User: The target is a bacterial ThiS family protein, and the binder is a nanobody.

Target sequence: MATVHFTSHLQSFVNSAPVEVAATTVGAALNSALDGKEQLRSYVMDEHGRLRRHIMVFIDGKIIDDRVNLSDSLTDTSEVYVMQALSGG

Starting binder: ELQLVESGGGLVQAGGSLTVSCAASGFTFSKSVMGWSRQAPGKERELVAAIGIEGNTAYADTVKGRFTISRDNAKNTLYLQMNSLKPEDTAMYYCAKLPFSGGIVEIYWGQGTQVTVSG

Modelled complex:
Amino acid sequence: MATVHFTSHLQSFVNSAPVEVAATTVGAALNSALDGKEQLRSYVMDEHGRLRRHIMVFIDGKIIDDRVNLSDSLTDTSEVYVMQALSGG
Amino acid sequence: ELQLVESGGGLVQAGGSLTVSCAASGFTFSKSVMGWSRQAPGKERELVAAIGIEGNTAYADTVKGRFTISRDNAKNTLYLQMNSLKPEDTAMYYCAKLPFSGGIVEIYWGQGTQVTVSG
Repeated sequence: MATVHFTSHLQSFVNSAPVEVAATTVGAALNSALDGKEQLRSYVMDEHGRLRRHIMVFIDGKIIDDRVNLSDSLTDTSEVYVMQALSGG
Repeated sequence: ELQLVESGGGLVQAGGSLTVSCAASGFTFSKSVMGWSRQAPGKERELVAAIGIEGNTAYADTVKGRFTISRDNAKNTLYLQMNSLKPEDTAMYYCAKLPFSGGIVEIYWGQGTQVTVSG
């Protein structure tokens, strides 16, 4: 299963622990990892399901290519890192 | 010991250009996601650019088209080329090692280099 990590300022949210997901795209992974986490989802995603501009996503150290459709592929060993581009340290 | 040492900051006129650099040590630089953050007086620290282990980049909207992040893995050095500088770009600029693997969720920072844009 791929793993989704919420990092930096996102660690201040309740339920920001790593989540293992059975998803094959980054979009499906984020949707699964944010399920039931409405405050965190609102900070990461807009009302149309798009990533907010202040959010960066990495897959295995590579910045994602498709911010619009979130179509980047995952494997069973993928590590997805979600971070706020604005941080206080 | 992990160290990030920024240099190249200074005073520059609006519309001008400046390159800041960061010497990295104490970790495998070529296998790390790196970035530049800045903090203006009274503002929160803002990540303005990031570069992945394969060299792909991302930028904050406020600097797109004006700033270029690059890396030299042979020299363990990160660069930020800043063009068309504005007074709003005045800030302390920090080199950052970004979380990307191993369950590590923290950002590691340098001490910063001051960039001041006048005019």

Reply: All structures and binding effects discussed here are computed predictions, not measurements.

User: I need a binder at least as good as the starting one. Does A58W/P99V, numbered sequentially along the chain, clear that bar?

Reply: Yes, it is predicted to surpass it. A58 in CDR2 touches only target I63, while tryptophan spans target M56, I63 and A85. In CDR3, P99V gives up its contact with target T7, and neighbouring F100 moves onto target F58 and Y81. Covering more hydrophobic surface plausibly helps, though the swaps cannot be credited separately. This candidate becomes the parent, the design that further swaps build on.

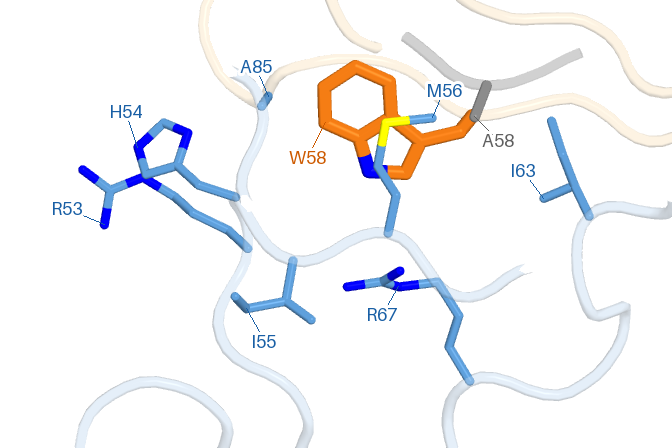
A58W near target M56, I63 and A85, with the old side chain gray, the new one orange and target residues blue. Throughout, dashed lines are the polar contacts of just the one model drawn; the description keeps to bonds found in a majority of the models.

User: Does A50T/N56S bind more tightly or more loosely than the parent?

Reply: More loosely, by prediction, so the parent stays. In CDR2, T50 rests against target M56, which alanine only grazes. S56 keeps the packing and hydrogen bond with target I63 but loses asparagine's hydrogen bond to target D65, probably because serine is too short to reach.

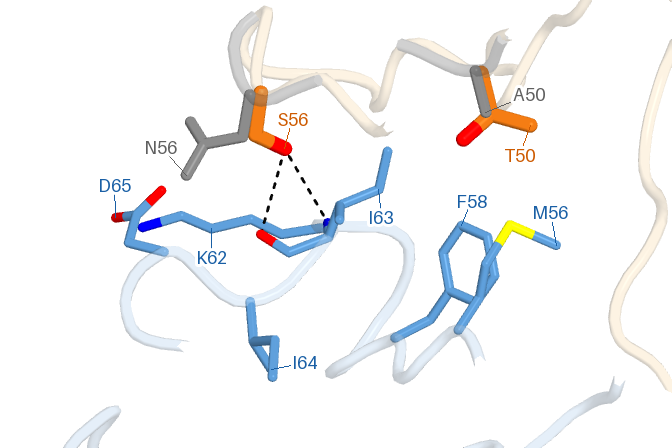
A50T/N56S near target M56, I63 and D65.

User: Is F100L/I104D a weaker or stronger partner for the target?

Reply: Stronger, the predictions suggest. In CDR3, I104 hardly meets the target, whereas aspartate sits against target T7 and S8 and hydrogen-bonds to both the backbone and side chain of S8. A short hydrogen-bond acceptor seems well suited to this polar spot on a helix. L100 keeps phenylalanine's contacts with target F58 and Y81. Both swaps enter the parent.

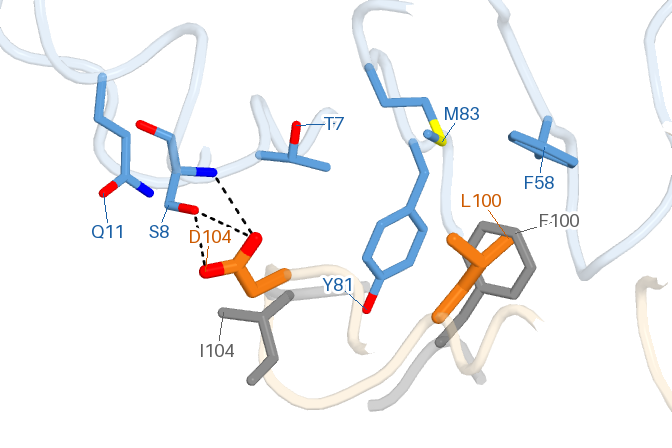
F100L/I104D near target T7, S8, F58 and Y81.

User: Is W58A/D104P likely to make the binder stickier?

Reply: No, it is predicted to be far less sticky, and no reliable bound arrangement emerges. Alanine lacks the ring that covers target M56, I63 and A85, and proline cannot supply aspartate's hydrogen bonds to target S8. The candidate probably loses two anchors at once.

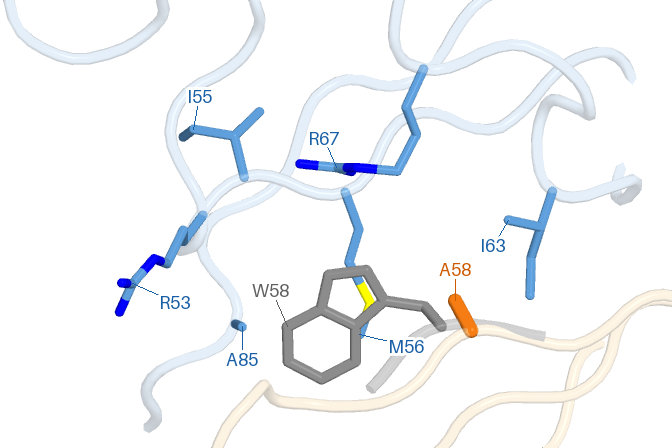
W58A near target M56, I63 and A85.

User: If I51N/G103H were made, would binding suffer?

Reply: Yes, predicted binding suffers. Binder position 51 in CDR2 only brushes target I63 either way. In CDR3, H103 trades glycine's backbone hydrogen bond to target Y81 for one to target Q11 and leans on target P18. Binder G102 picks up bonds to target H5 and Y81, so the contacts do not clearly explain the decline.

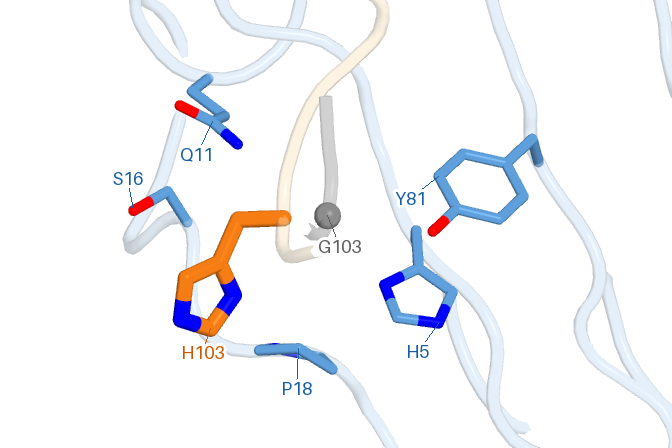
G103H near target Q11, P18 and Y81.

User: Does A50W/V105L at least match the parent?

Reply: No, its predicted binding falls far short. W50 presses on target M56, F58 and M83, and L105 leaves target M83 to lie along H5, F6, T7 and Y81. The whole binder shifts, breaking its hydrogen bonds from N56 to target D65 and from G103 to target Y81. The added bulk may not fit the parent's arrangement.

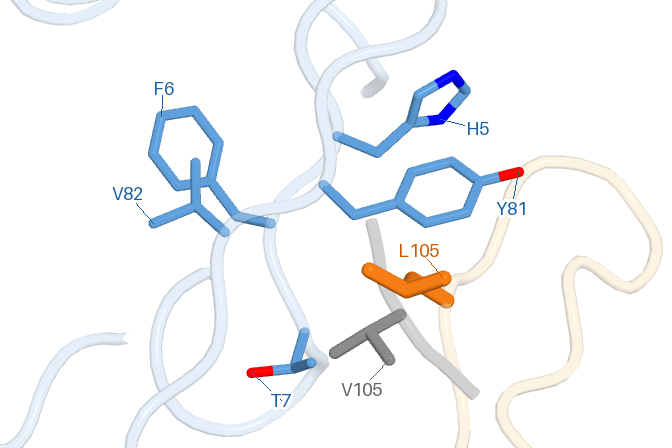
V105L near target H5, F6, T7 and Y81, with the old binder laid onto the new pose.

User: Does L100W/V105M hold the target more tightly or more loosely?

Reply: Far more loosely, as modelled. W100 reaches the same target residues as leucine, F58 and Y81, while M105 keeps target M83 but loses T7. Binder G103 also loses its bond to target Y81, and D104 comes off target T7. The larger side chains may unsettle the CDR3 stretch between them.

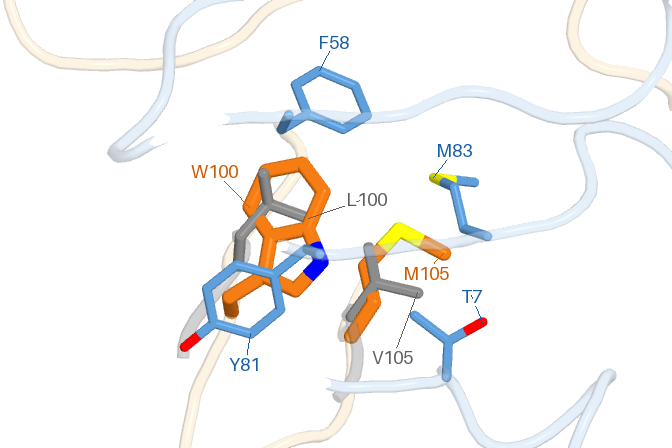
L100W/V105M near target T7, F58, Y81 and M83.

User: Does W58T/L98F make a weaker or stronger partner?

Reply: A much weaker one in the prediction, with no trustworthy placement on the target. Threonine is probably too small to replace tryptophan across target M56, I63 and A85. Phenylalanine may also crowd the spot where CDR3's L98 meets target M83.

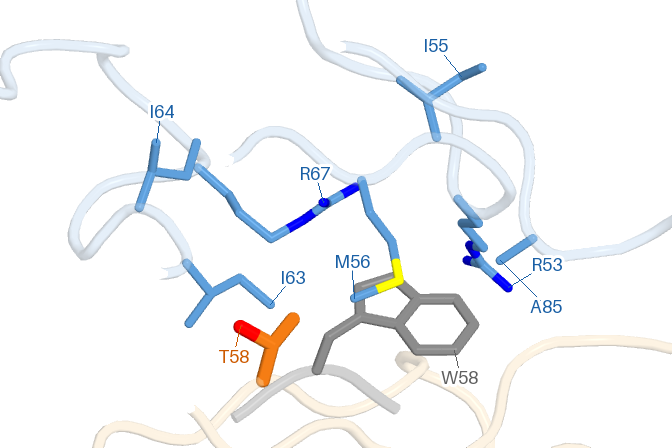
W58T near target M56, I63 and A85.

User: Would G52D/D104Y make the binder stickier?

Reply: No, it is expected to be less sticky. In CDR2, D52 gains contacts with target K62 and I63, but neighbouring I53 loses its backbone pairing with target G61. Y104 rests on target Q11 and gives up both hydrogen bonds to target S8. The new contacts apparently do not repay those losses.

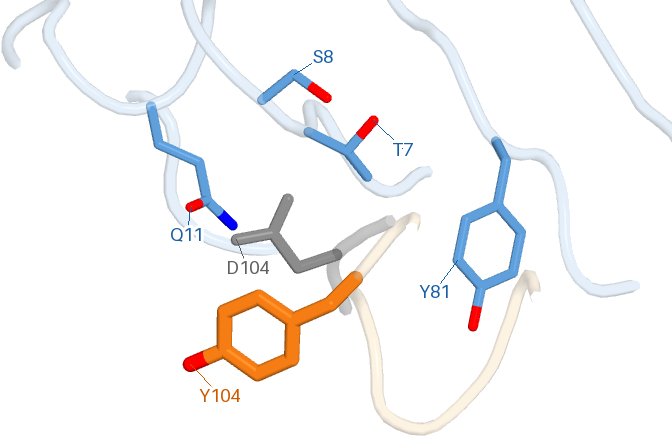
D104Y near target T7, S8 and Q11.

User: Would binding suffer with L100P/G103D?

Reply: Yes, computed binding suffers badly. P100 still touches target F58 and Y81, but the backbone of D103 bonds to target Q11 instead of Y81. Over in CDR2, I53 loses its hold on target G61. Adding proline and removing glycine both restrict a backbone, which may change how the binder sits.

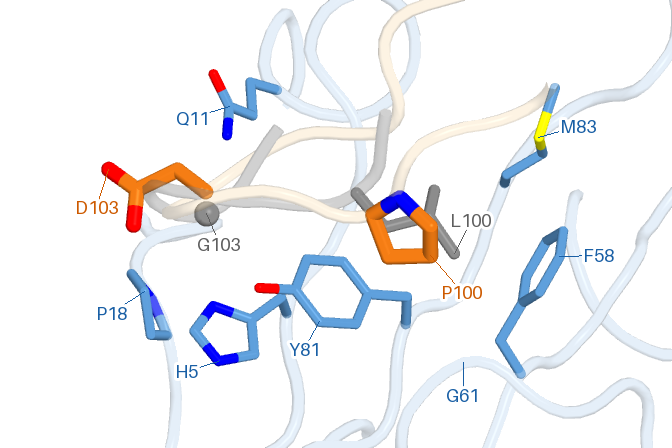
L100P/G103D near target Q11, F58, G61 and Y81.

User: Is V33L/L100Y at least as good as the parent?

Reply: No, it is predicted to fall well below it. In CDR1, L33 keeps target F58 but exchanges G61 for I63. Y100 leaves target F58 and hydrogen-bonds to the backbone of target G61, while binder G103 loses its bond to target Y81. The smaller valine and leucine seem to fit better around this aromatic patch.

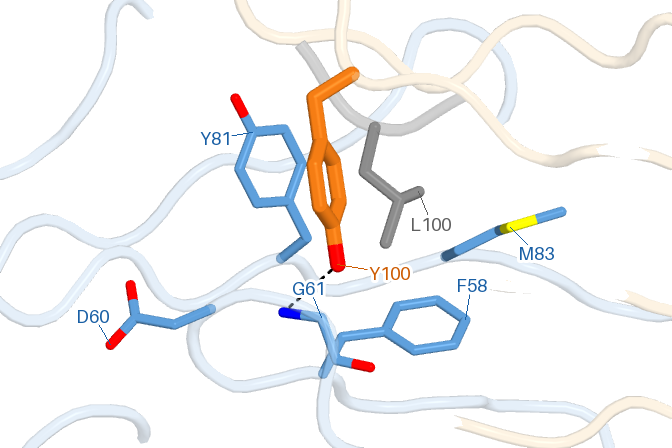
L100Y near target F58, G61 and Y81.

User: Is binding tighter or looser with S101G/G103R?

Reply: Looser, according to the prediction. Binder position 101 only skims target Y81 before and after. R103 reaches target P18 but loses the backbone bond to target Y81, which passes to binder G102. That rearranged loop may be a poorer fit.

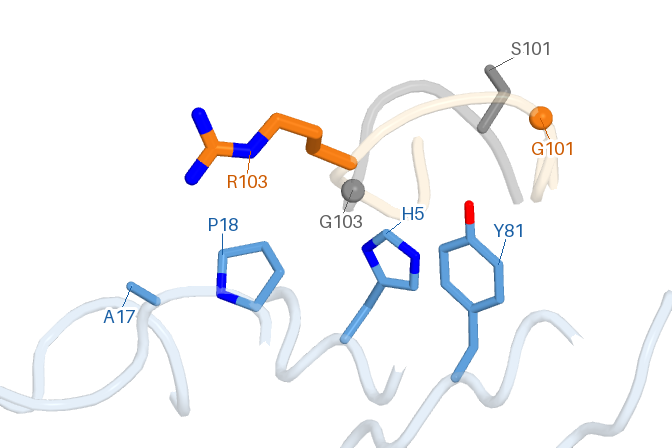
S101G/G103R near target P18 and Y81.

User: Is E106T/I107Y a weaker or stronger partner?

Reply: Stronger, as computed. Binder position 106 in CDR3 makes no lasting target contact with either side chain. I107 touches target L86, whereas tyrosine lies against G88, farther along the target's tail. A flat ring can sit well on glycine's exposed backbone, but this small contact change does not clearly explain the gain. Both swaps join the parent.

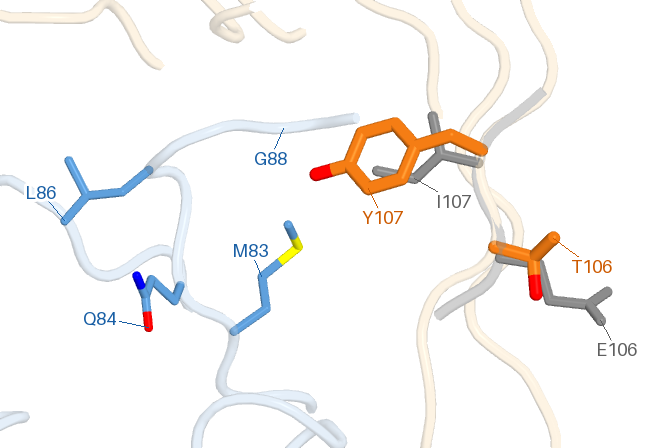
E106T/I107Y near target L86 and G88.

User: Is G52K/L98Y likely to be stickier?

Reply: No, it is predicted to be much less sticky, and its bound position is uncertain. In the parent, G52 lies close to target G61 and I63, and L98 contacts target M83. Lysine and tyrosine may be too large or too polar for those spaces.

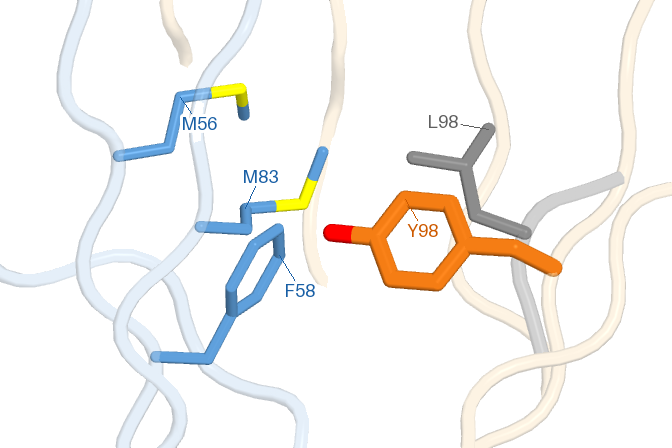
L98Y near target M56, F58 and M83, with the candidate laid onto the parent's pose.

User: If D104T/V105L were made, would binding suffer?

Reply: Yes, it is expected to. T104 makes only glancing contact and loses both hydrogen bonds to target S8, suggesting that being polar is not enough here. L105 keeps target M83 but loses T7, and binder L98 comes away from target M83.

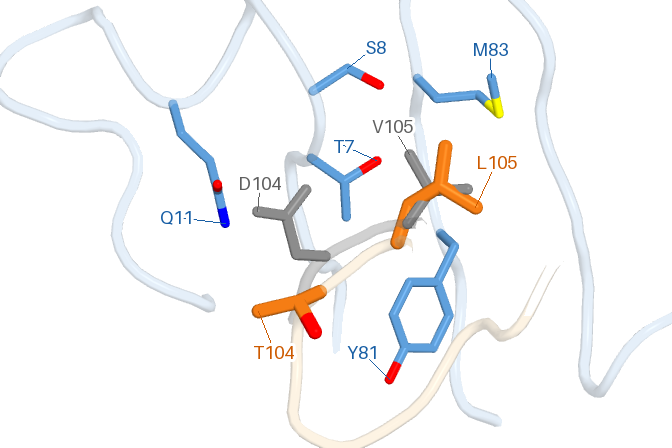
D104T/V105L near target T7, S8 and M83.

User: Does W58K/G103L clear the bar the parent sets?

Reply: No, the prediction puts it far below, without a dependable structure for the complex. Lysine brings a charge and a narrow chain to the hydrophobic patch of target M56, I63 and A85. Leucine may also disturb the loop shape that lets G103 bond to target Y81.

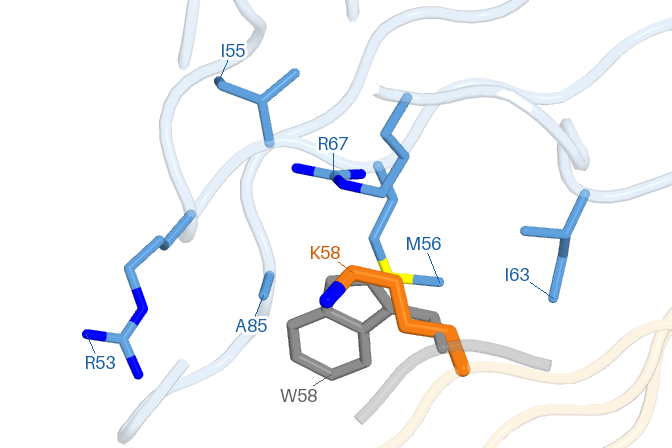
W58K near target M56, I63 and A85.

User: Does G52Y/G103L bind more tightly or more loosely?

Reply: Far more loosely, by prediction, and its contacts cannot be assigned with confidence. Both swaps replace glycines that lie near the target, G52 by target G61 and I63, and G103 by target Y81. Crowding or backbone strain is a plausible cause.

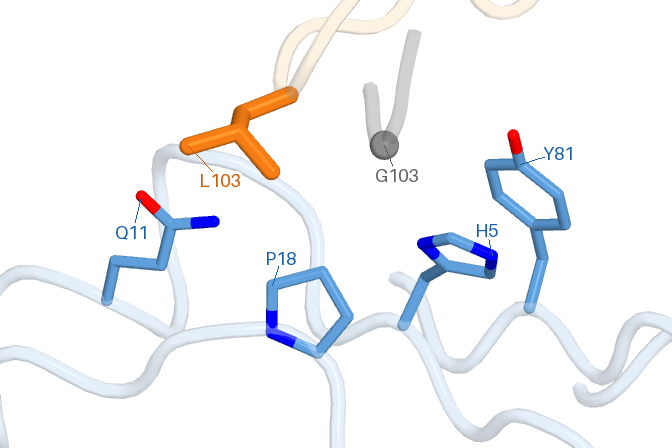
G103L near target Q11, P18 and Y81, with the candidate laid onto the parent's pose.

User: Would T57V/G103F be a weaker or stronger partner?

Reply: Weaker, in the modelled complex. Binder position 57 in CDR2 stays at the fringe of target I63. F103 touches target P18 and pairs with the backbone of target S8, while binder G102 takes over the bond to target Y81. Binder D104 loses its own bond to that S8 backbone and its contact with target T7, so the new contacts seem to come at a neighbour's expense.

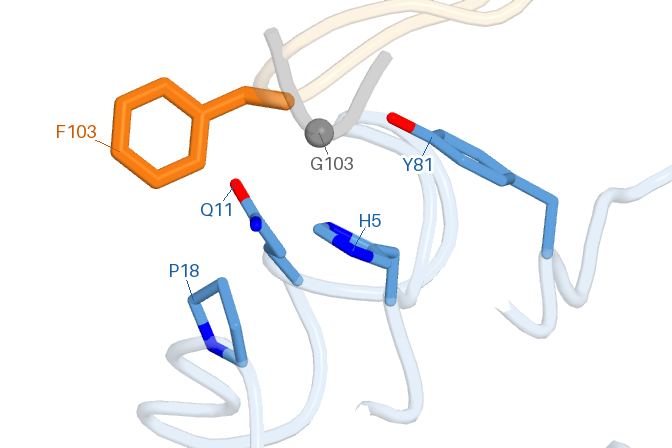
G103F near target Q11, P18 and Y81.

User: Is L100F/D104P likely to make the binder stickier?

Reply: No, it is computed to be far less sticky. F100 adds target M83 to its contacts with F58 and Y81, but P104 loses both hydrogen bonds to target S8, and binder G103 loses its bond to target Y81. The extra packing apparently cannot replace those bonds.

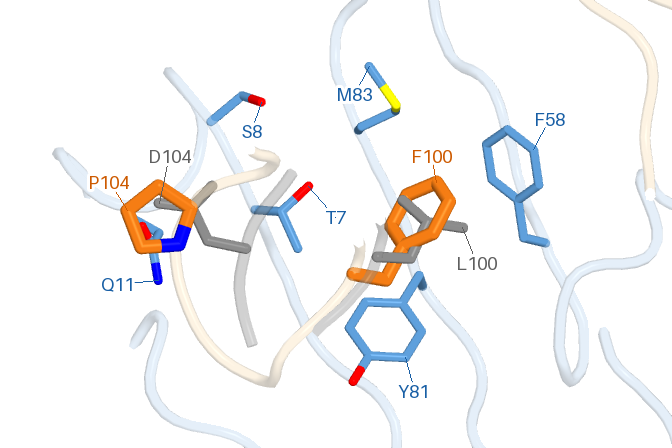
L100F/D104P near target S8, F58, Y81 and M83.

User: Which design is best overall?

Reply: It is the parent carrying A58W/P99V/F100L/I104D/E106T/I107Y. It is predicted to bind far better than the starting design, and its interface is modelled with confidence.

Final binder: ELQLVESGGGLVQAGGSLTVSCAASGFTFSKSVMGWSRQAPGKERELVAAIGIEGNTWYADTVKGRFTISRDNAKNTLYLQMNSLKPEDTAMYYCAKLVLSGGDVTYYWGQGTQVTVSG

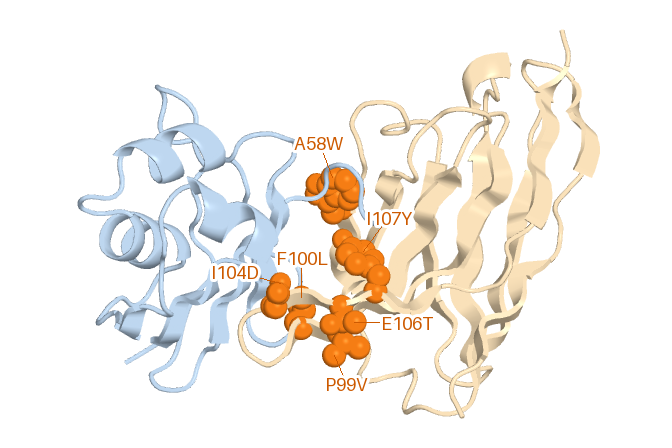
The whole final complex, with the target pale blue, the binder pale orange and side chains that differ from the start as orange spheres.

User: What does this target want from a binder?

Reply: The predictions favor hydrophobic side chains of matching size over the target's strands. That means a broad ring at binder position 58 to cover target M56, I63 and nearby A85, and modest aliphatic residues elsewhere: V33 on target F58, L98 on target M83, L100 on target F58 and Y81, and V105 on target T7 and M83.

Around that core, they favor specific polar partners. Binder D104 bonds to target S8, N56 bonds to target I63 and D65, and framework D61 forms a salt bridge with target R53. The backbones of binder I53 and G103 bond to target G61 and Y81 respectively, while the rings of binder Y107 and W109 lie against the target's terminal glycines.

The predictions argue against replacing binder W58 or D104, giving side chains to G52 or G103, and adding bulk at 33, 50, 98, 100 or 105. Because the swaps come in pairs, these preferences are inferences rather than isolated effects. Several candidates gain contacts and still lose predicted affinity, so a new contact is best judged by what it displaces.